# A helical minibinder against a gamma-glutamylcyclotransferase family protein

Target, a gamma-glutamylcyclotransferase family protein from Hyphomicrobiales: MNFQLRPAFPKMLLNLFVFGTLKRGFPLHKAGLSGAASLGACRTRERFPMLIAGPRFAPMMFNEPGLGFHVRGELYAVDDRALARLDRIESVGKPGNLRVPIEVEPIEGSPHVLAQAYMKSRRLADPVHTGYLDFYEDWRFKLHEND

Starting binder, 71 residues: DELLEYLEEAFEFFVENDATEEELERLFQMSMTYIAFKGRKSKNARKLLRLMRKAAKKNPALREIAKKVLQ

Co-folded model of the target and the binder:
């Protein structure tokens, strides 16, 4: 039985880049990022394809750097507990749903930093509703869906 | 302000306690994020950079990250 209560620093933070429904003022923000520190507006350092797809009209970004646009979004500082909750919201663990590191930068420009971002496999993009976008503001997202 | 206090507490904790490579990587990345987004004011940025240099001297595994961060 271990009686040590605090052998390590309890709250290690990391960066999370959000570009879709987790953004401030969007449907999943409160559930996912309530209490997380906002670090400001930013964009991806590389171009990425991002579009609206699926029966729920979800914003989807694909891990195909070099295609699409520099995607605009927001940066948050989150701990492991928040990240576990966010992974559940973003369905990490189900096929085609991933959290990956990418480089982002402030809207004002350099320097860039590493951040986690939620991406999807292209096979989940059925149907496709838009071409590539640099900024998510589509209002059609359905919060509740039969799985 | 709250993020700066967090960072200072974390650096102080790791003066007294060994950190894993991952813990130091996260601390360095969050410090750079603060400098990039919140703390371009010279005093806070210089304080964080000094703390990072001290940590990098003690941990050779962080030299790659420190080079990118401190250049």
């Amino acid at each position: 039985m271990n009686f040590q209560l605090r052998p390590a620093f309890p709250k290690m933070l990391l960066n999370l880049f959000v570009f879709g429904t987790l953004k401030r003022g969007f449907p999943l923000h409160k559930a996912g990022l309530s209490g997380a520190a906002s670090l400001g507006a930013c964009r991806t350092r590389e171009r990425f394809p991002m579009l609206i797809a699926g029966p729920r009209f979800a914003p989807m970004m694909f891990n195909e750097p070099g295609l699409g646009f520099h995607v605009r979004g927001e940066l948050y500082a989150v701990d492991d507990r928040a990240l576990a909750r966010l992974d559940r919201i973003e369905s990490v663990g189900k096929p085609g749903n991933l959290r990956v590191p990418i480089e982002v930068e402030p809207i004002e420009g350099s320097p860039h930093v590493l951040a986690q971002a939620y991406m999807k496999s292209r096979r989940l993009a059925d149907p496709v509703h838009t071409g590539y976008l640099d900024f998510y503001e589509d209002w059609r997202f359905k919060l509740h869906e039969n799985d | 302000d709250e993020l700066l206090e967090y960072l200072e507490e974390a650096f102080e904790f790791f003066v007294e306690n060994d950190a894993t490579e991952e813990e130091l990587e996260r601390l360095f990345q969050m410090s750079m994020t603060y400098i990039a987004f919140k703390g371009r004011k010279s005093k806070n940025a210089r304080k964080l950079l000094r703390l990072m240099r001290k940590a990098a001297k003690k941990n050779p595994a962080l030299r790659e990250i420190a080079k990118k961060v401190l250049q």

The site combined a target loop, P7 to L13, with a neighboring strand surface. Binder helix 1 lay along the loop, with Y6, E9, A10, F13 and F14 gathered around target F9. Helix 2 ran from target M12, met by binder E23 and R26, across the strands, which binder M30, T33 and F37 touched.

All structures here were modeled, and every effect on binding is a prediction drawn from them, not a measurement. Each step applied its changes to the binder that was then the running best.

## Step 1: R26E and F37N

Binder R26 formed a salt bridge with target D80, hydrogen-bonded to the M12 backbone and lay against M12 and L14. Binder F37 covered target L39, G40, C42, L75 and P106. The variant scored far below the running best, and no reliable complex emerged. Glutamate probably repelled D80, while asparagine was a poor match for a nonpolar patch.

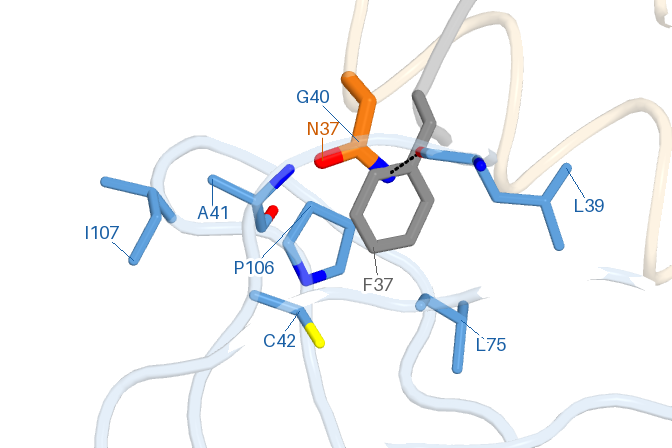
Binder F37N near target L39, C42, L75 and P106, with the old side chain in gray, the new one in orange and target residues in blue. Each close-up shows one of several predicted models, with close polar atoms joined by dashes; a bond that most other predictions lack is treated as absent in the text.

## Step 2: Y6V, F13H and R26H

Binder Y6 touched target F9, K11 and L13, hydrogen-bonding to the backbone of the last two. Binder F13 rested on target A8 and F9, and binder R26 paired with target D80. These changes scored far below the running best. The binder shifted: its V6 only grazed target F9, its H13 met target P7, and its H26 bonded to the loop backbone without the salt bridge. Losing the long tyrosine and arginine plausibly loosened both helices.

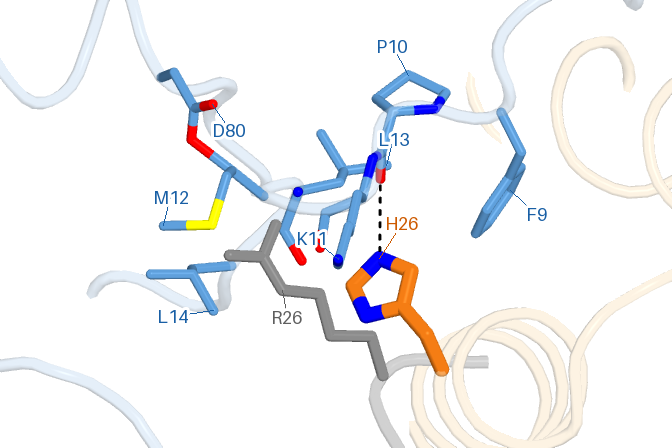
Binder R26H with target residues F9 to L14 and D80.

## Step 3: E23P, R26I and T33Q

Binder E23 and R26 both lay against target M12, and binder T33 hydrogen-bonded to target N15. The result scored far below the running best and could not be placed with confidence. Proline may have distorted helix 2, and isoleucine could offer neither of the arginine's polar bonds.

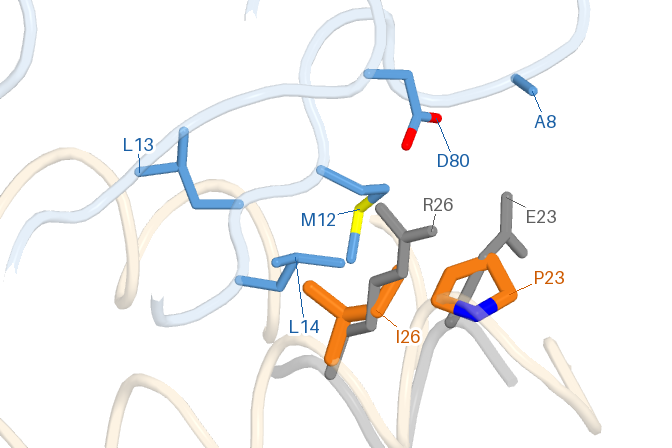
Binder R26I and E23P, overlaid on the earlier design's pose, near target M12, L14 and D80.

## Step 4: F13E, R26E and T33L

Binder F13 had touched target A8 and F9, while binder R26 and T33 bonded to target D80 and N15, respectively. This combination scored far below the running best. Its position on the target was uncertain, but the likely costs were one acid beside a nonpolar stretch of loop and another facing D80. The leucine's effect could not be separated.

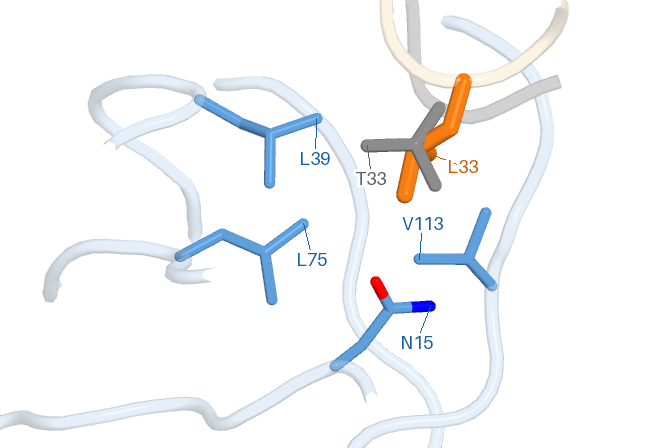
Binder T33L among target N15, L39, L75 and V113.

## Step 5: R26E and F37H

Binder R26 reached target D80, and binder F37 occupied the patch around target L75. The pair scored far below the running best, with no dependable binding geometry. Histidine kept a ring at position 37, but that more polar ring apparently could not offset the charge reversal at 26.

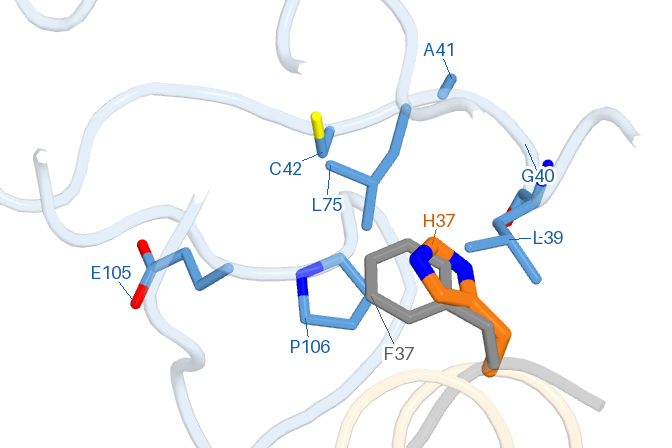
Binder F37H beside target L39, C42, L75 and P106.

## Step 6: A10N and F37L

Binder A10 sat against target F9, and binder F37 spanned the nonpolar strand patch. The variant scored below the running best. Binder L37 retained target L39 and P106 but missed G40, C42 and L75, suggesting that leucine was too small for the patch. Binder N10 merely brushed the loop, and binder R26 lost its backbone hydrogen bond, so either change could have contributed.

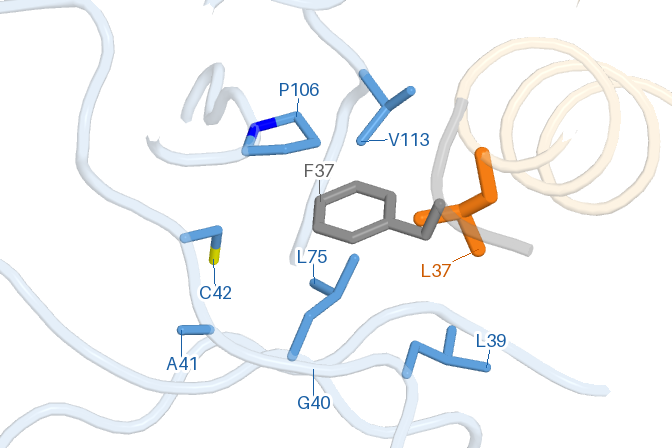
Binder F37L with target L39, G40, C42, L75 and P106.

## Step 7: F13N and K38L

Binder F13 leaned on target A8 and F9, whereas binder K38 only skimmed target S38 and L39. Together the changes scored below the running best. Binder N13 met target P10, and binder L38 made no lasting contact. Target F9 traded binder Y6 and A10 for binder N17 and A19, perhaps because the ring at 13 had helped to position the loop.

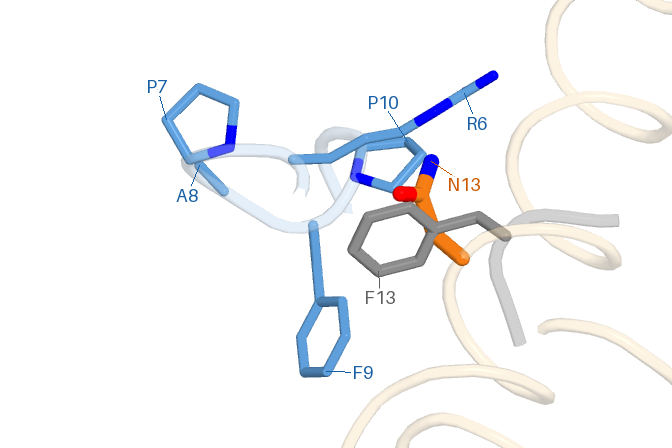
Binder F13N along target residues R6 to P10.

## Step 8: A10G and F13L

Binder A10 and F13 both contacted target F9, with F13 also reaching target A8. This version scored below the running best. Binder L13 kept only F9, binder G10 scarcely reached it, and binder Y6 and R26 each lost a hydrogen bond to the loop backbone. The smaller residues probably supported the loop less well, and glycine may have weakened the helix.

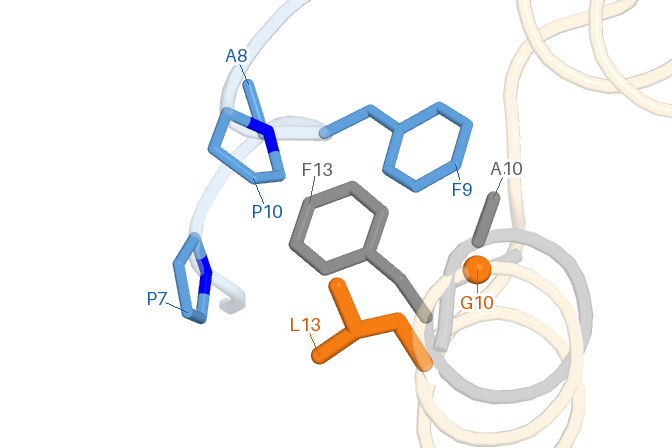
Binder F13L and A10G facing target P7, A8, F9 and P10.

## Step 9: L3Q, E9Q and E23D

Binder L3 made glancing contact with target L13 and L39, while binder E9 and E23 touched target F9 and M12, respectively. The variant scored about level with the running best and was not kept. Binder Q3 settled on L39, D23 stayed on M12, and Q9 largely left F9. Binder Q29 gained target L114, but binder R26 lost its backbone bond. Small gains and losses may have cancelled.

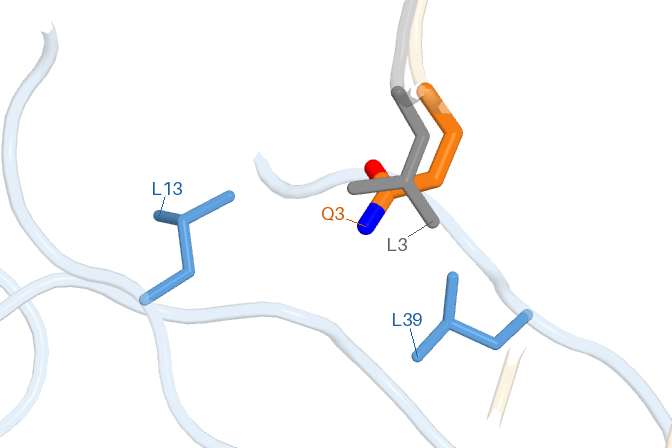
Binder L3Q next to target L13 and L39.

## Step 10: F14W, R26F and A36L

Binder F14 touched target F9 and M12, binder R26 bonded to target M12 and D80, and binder A36 met target P111. The design scored far below the running best. Binder W14 lay on target F9 and P10, binder F26 on target M12 and L13, and binder L36 still on P111. Added nonpolar bulk seemingly could not replace the arginine's salt bridge and hydrogen bond.

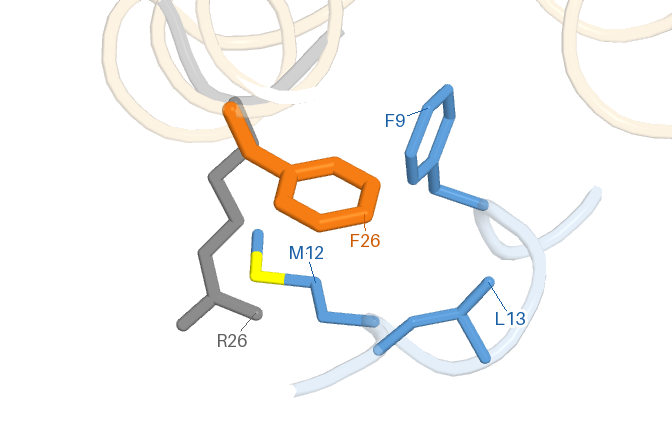
Binder R26F near target F9, M12 and L13, with the old binder superimposed on the new pose.

## Step 11: Y6D and T33A

Binder Y6 hydrogen-bonded to the backbone of target K11 and L13, and binder T33 to target N15. The pair scored above the running best, and both changes were carried forward. Binder D6 formed a salt bridge with K11, and binder A33 rested on target V113. The backbone of binder Q29 now bonded to N15, and binder L3 reached target A77. The new charge pair, which valine could not provide in step 2, may have helped, although neither change was tested alone.

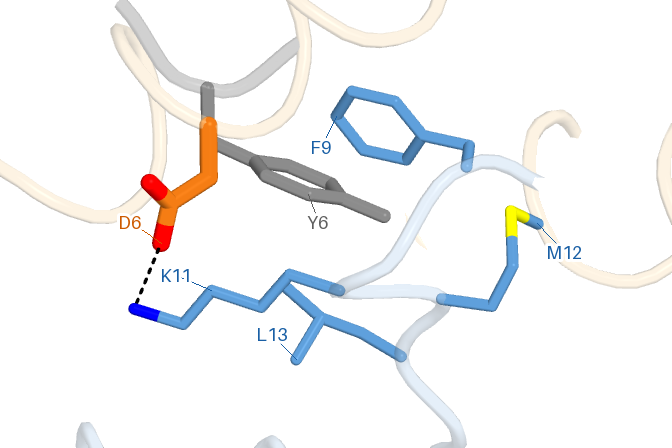
Binder Y6D beside target F9, K11, M12 and L13.

## Step 12: F13Y, E23K and M32R

In the new running best, binder F13 covered target P7 to F9, binder E23 paired with target R6 and touched M12, and binder M32 grazed target V113. This trio scored above the running best and was kept. Binder Y13 extended its reach to target P10, and binder K23 lay on target F9 and M12, giving up the salt bridge. Binder R32 pressed against V113 and hydrogen-bonded to the target H112 backbone. Wider loop coverage and the added bond were both plausible contributors.

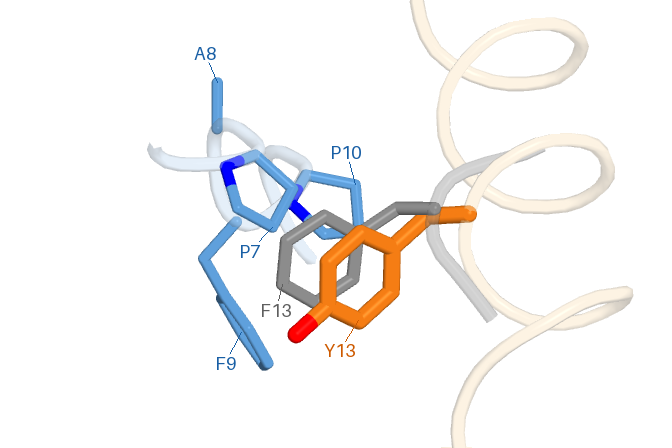
Binder F13Y against target P7, A8, F9 and P10.

## Step 13: L3K, R26Q and A33G

Binder L3 nestled among target A37, L39 and A77, binder R26 still held target D80, and binder A33 touched target V113. The changes scored far below the running best and left no trustworthy placement. Neutral glutamine could not form the salt bridge, and a charge on a nonpolar surface and a glycine within a helix probably added to the cost.

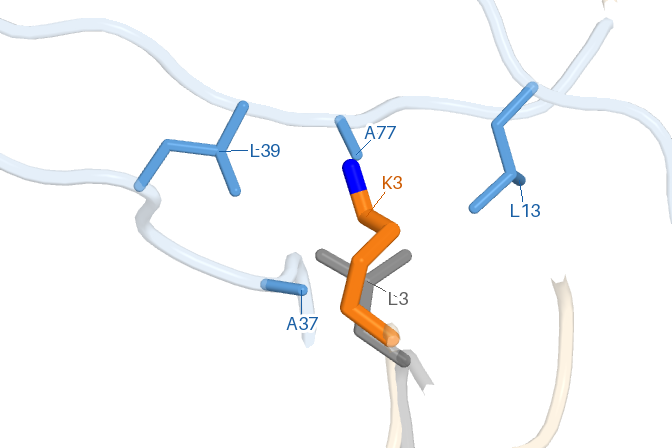
Binder L3K near target L13, A37, L39 and A77.

## Step 14: E8R and A10V

Binder E8 had no consistent partner on the target, and binder A10 now touched target P10. The variant scored roughly even with the running best, which stayed in place. Binder R8 likewise found no partner, while binder V10 contacted target P10 and M12. There appeared to be room for valine, but the extra contact brought no evident gain.

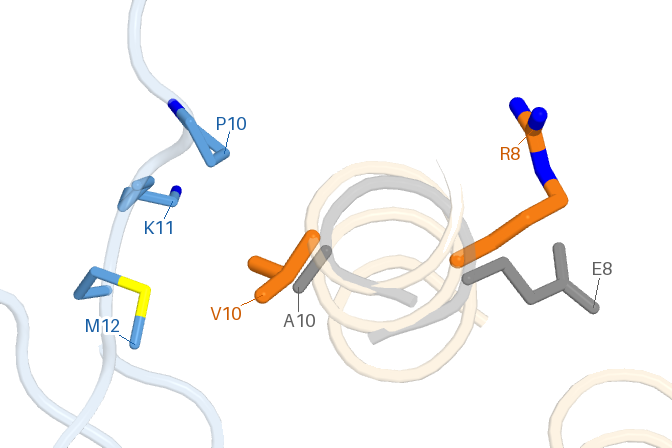
Binder A10V and E8R with target P10, K11 and M12.

## Step 15: Y13L, F14E and R26A

Binder Y13 and F14 together covered target P7 to P10 and M12, and binder R26 linked target M12, L14 and D80. The result scored far below the running best. Binder L13 kept only P10, binder E14 hardly touched it, and binder A26 retained only M12. Removing both rings and the arginine's polar bonds likely undid much of the hold on the loop.

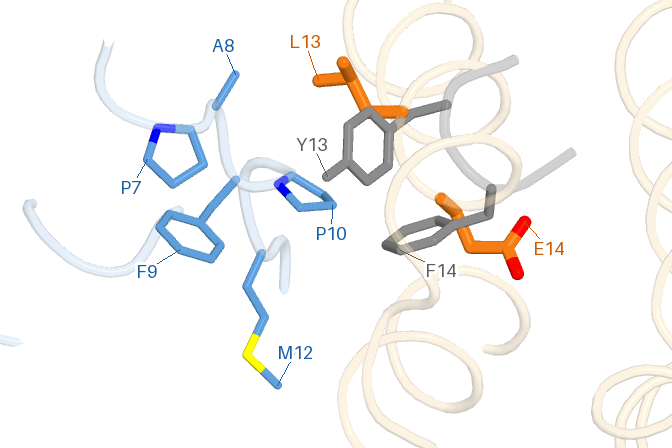
Binder Y13L and F14E opposite target P7 to P10 and M12.

## Step 16: Q29N and F37A

Binder Q29 bonded through its backbone to target N15, and also touched target L114 and bonded to its backbone. Binder F37 filled the patch around target L75. The pair scored below the running best. Binder N29 kept just the N15 bond, and binder A37 reached only target L39. Both side chains were presumably too short for their former partners.

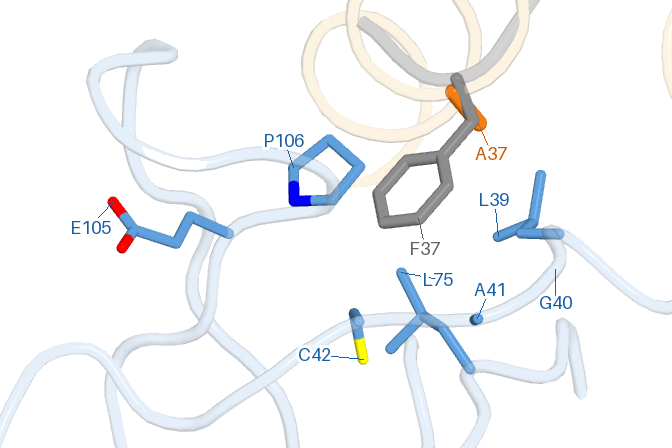
Binder F37A over target L39, G40, C42, L75 and P106.

## The resulting design

The overall best came from step 12 and carried Y6D, F13Y, E23K, M32R and T33A. It scored far above the starting design, with a confidently predicted interface.

Final binder: DELLEDLEEAFEYFVENDATEEKLERLFQMSRAYIAFKGRKSKNARKLLRLMRKAAKKNPALREIAKKVLQ

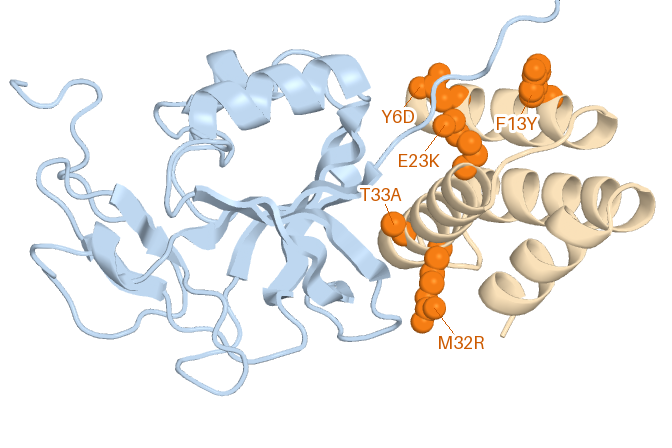
The whole final complex, with the target in pale blue, the binder in pale orange and side chains that differ from the start as orange spheres.

## What the target wants from a binder

The predictions favored arginine at binder position 26, bridging target D80 and the M12 backbone. Every variant lacking it scored far below the running best, although each carried other changes too. They also favored phenylalanine at binder 37 for the patch around target L39, L75 and P106, and aromatic side chains at binder 13 and 14 against the target loop. Nonpolar binder L3 and M30 covered the surface near target A77, though M30 was never varied.

Around this core, the favored binder had aspartate at 6 for target K11, alanine at 33 for target V113, lysine at 23 along target F9 and M12, and long hydrogen-bonding side chains at 29 and 32 for the backbone of target L114 and H112. Support for these came only from grouped changes.

The predictions argued against replacing binder R26, shrinking the rings at 13 and 37 or swapping them for small polar or acidic residues, and, more tentatively, putting glycine or proline into the contact helices.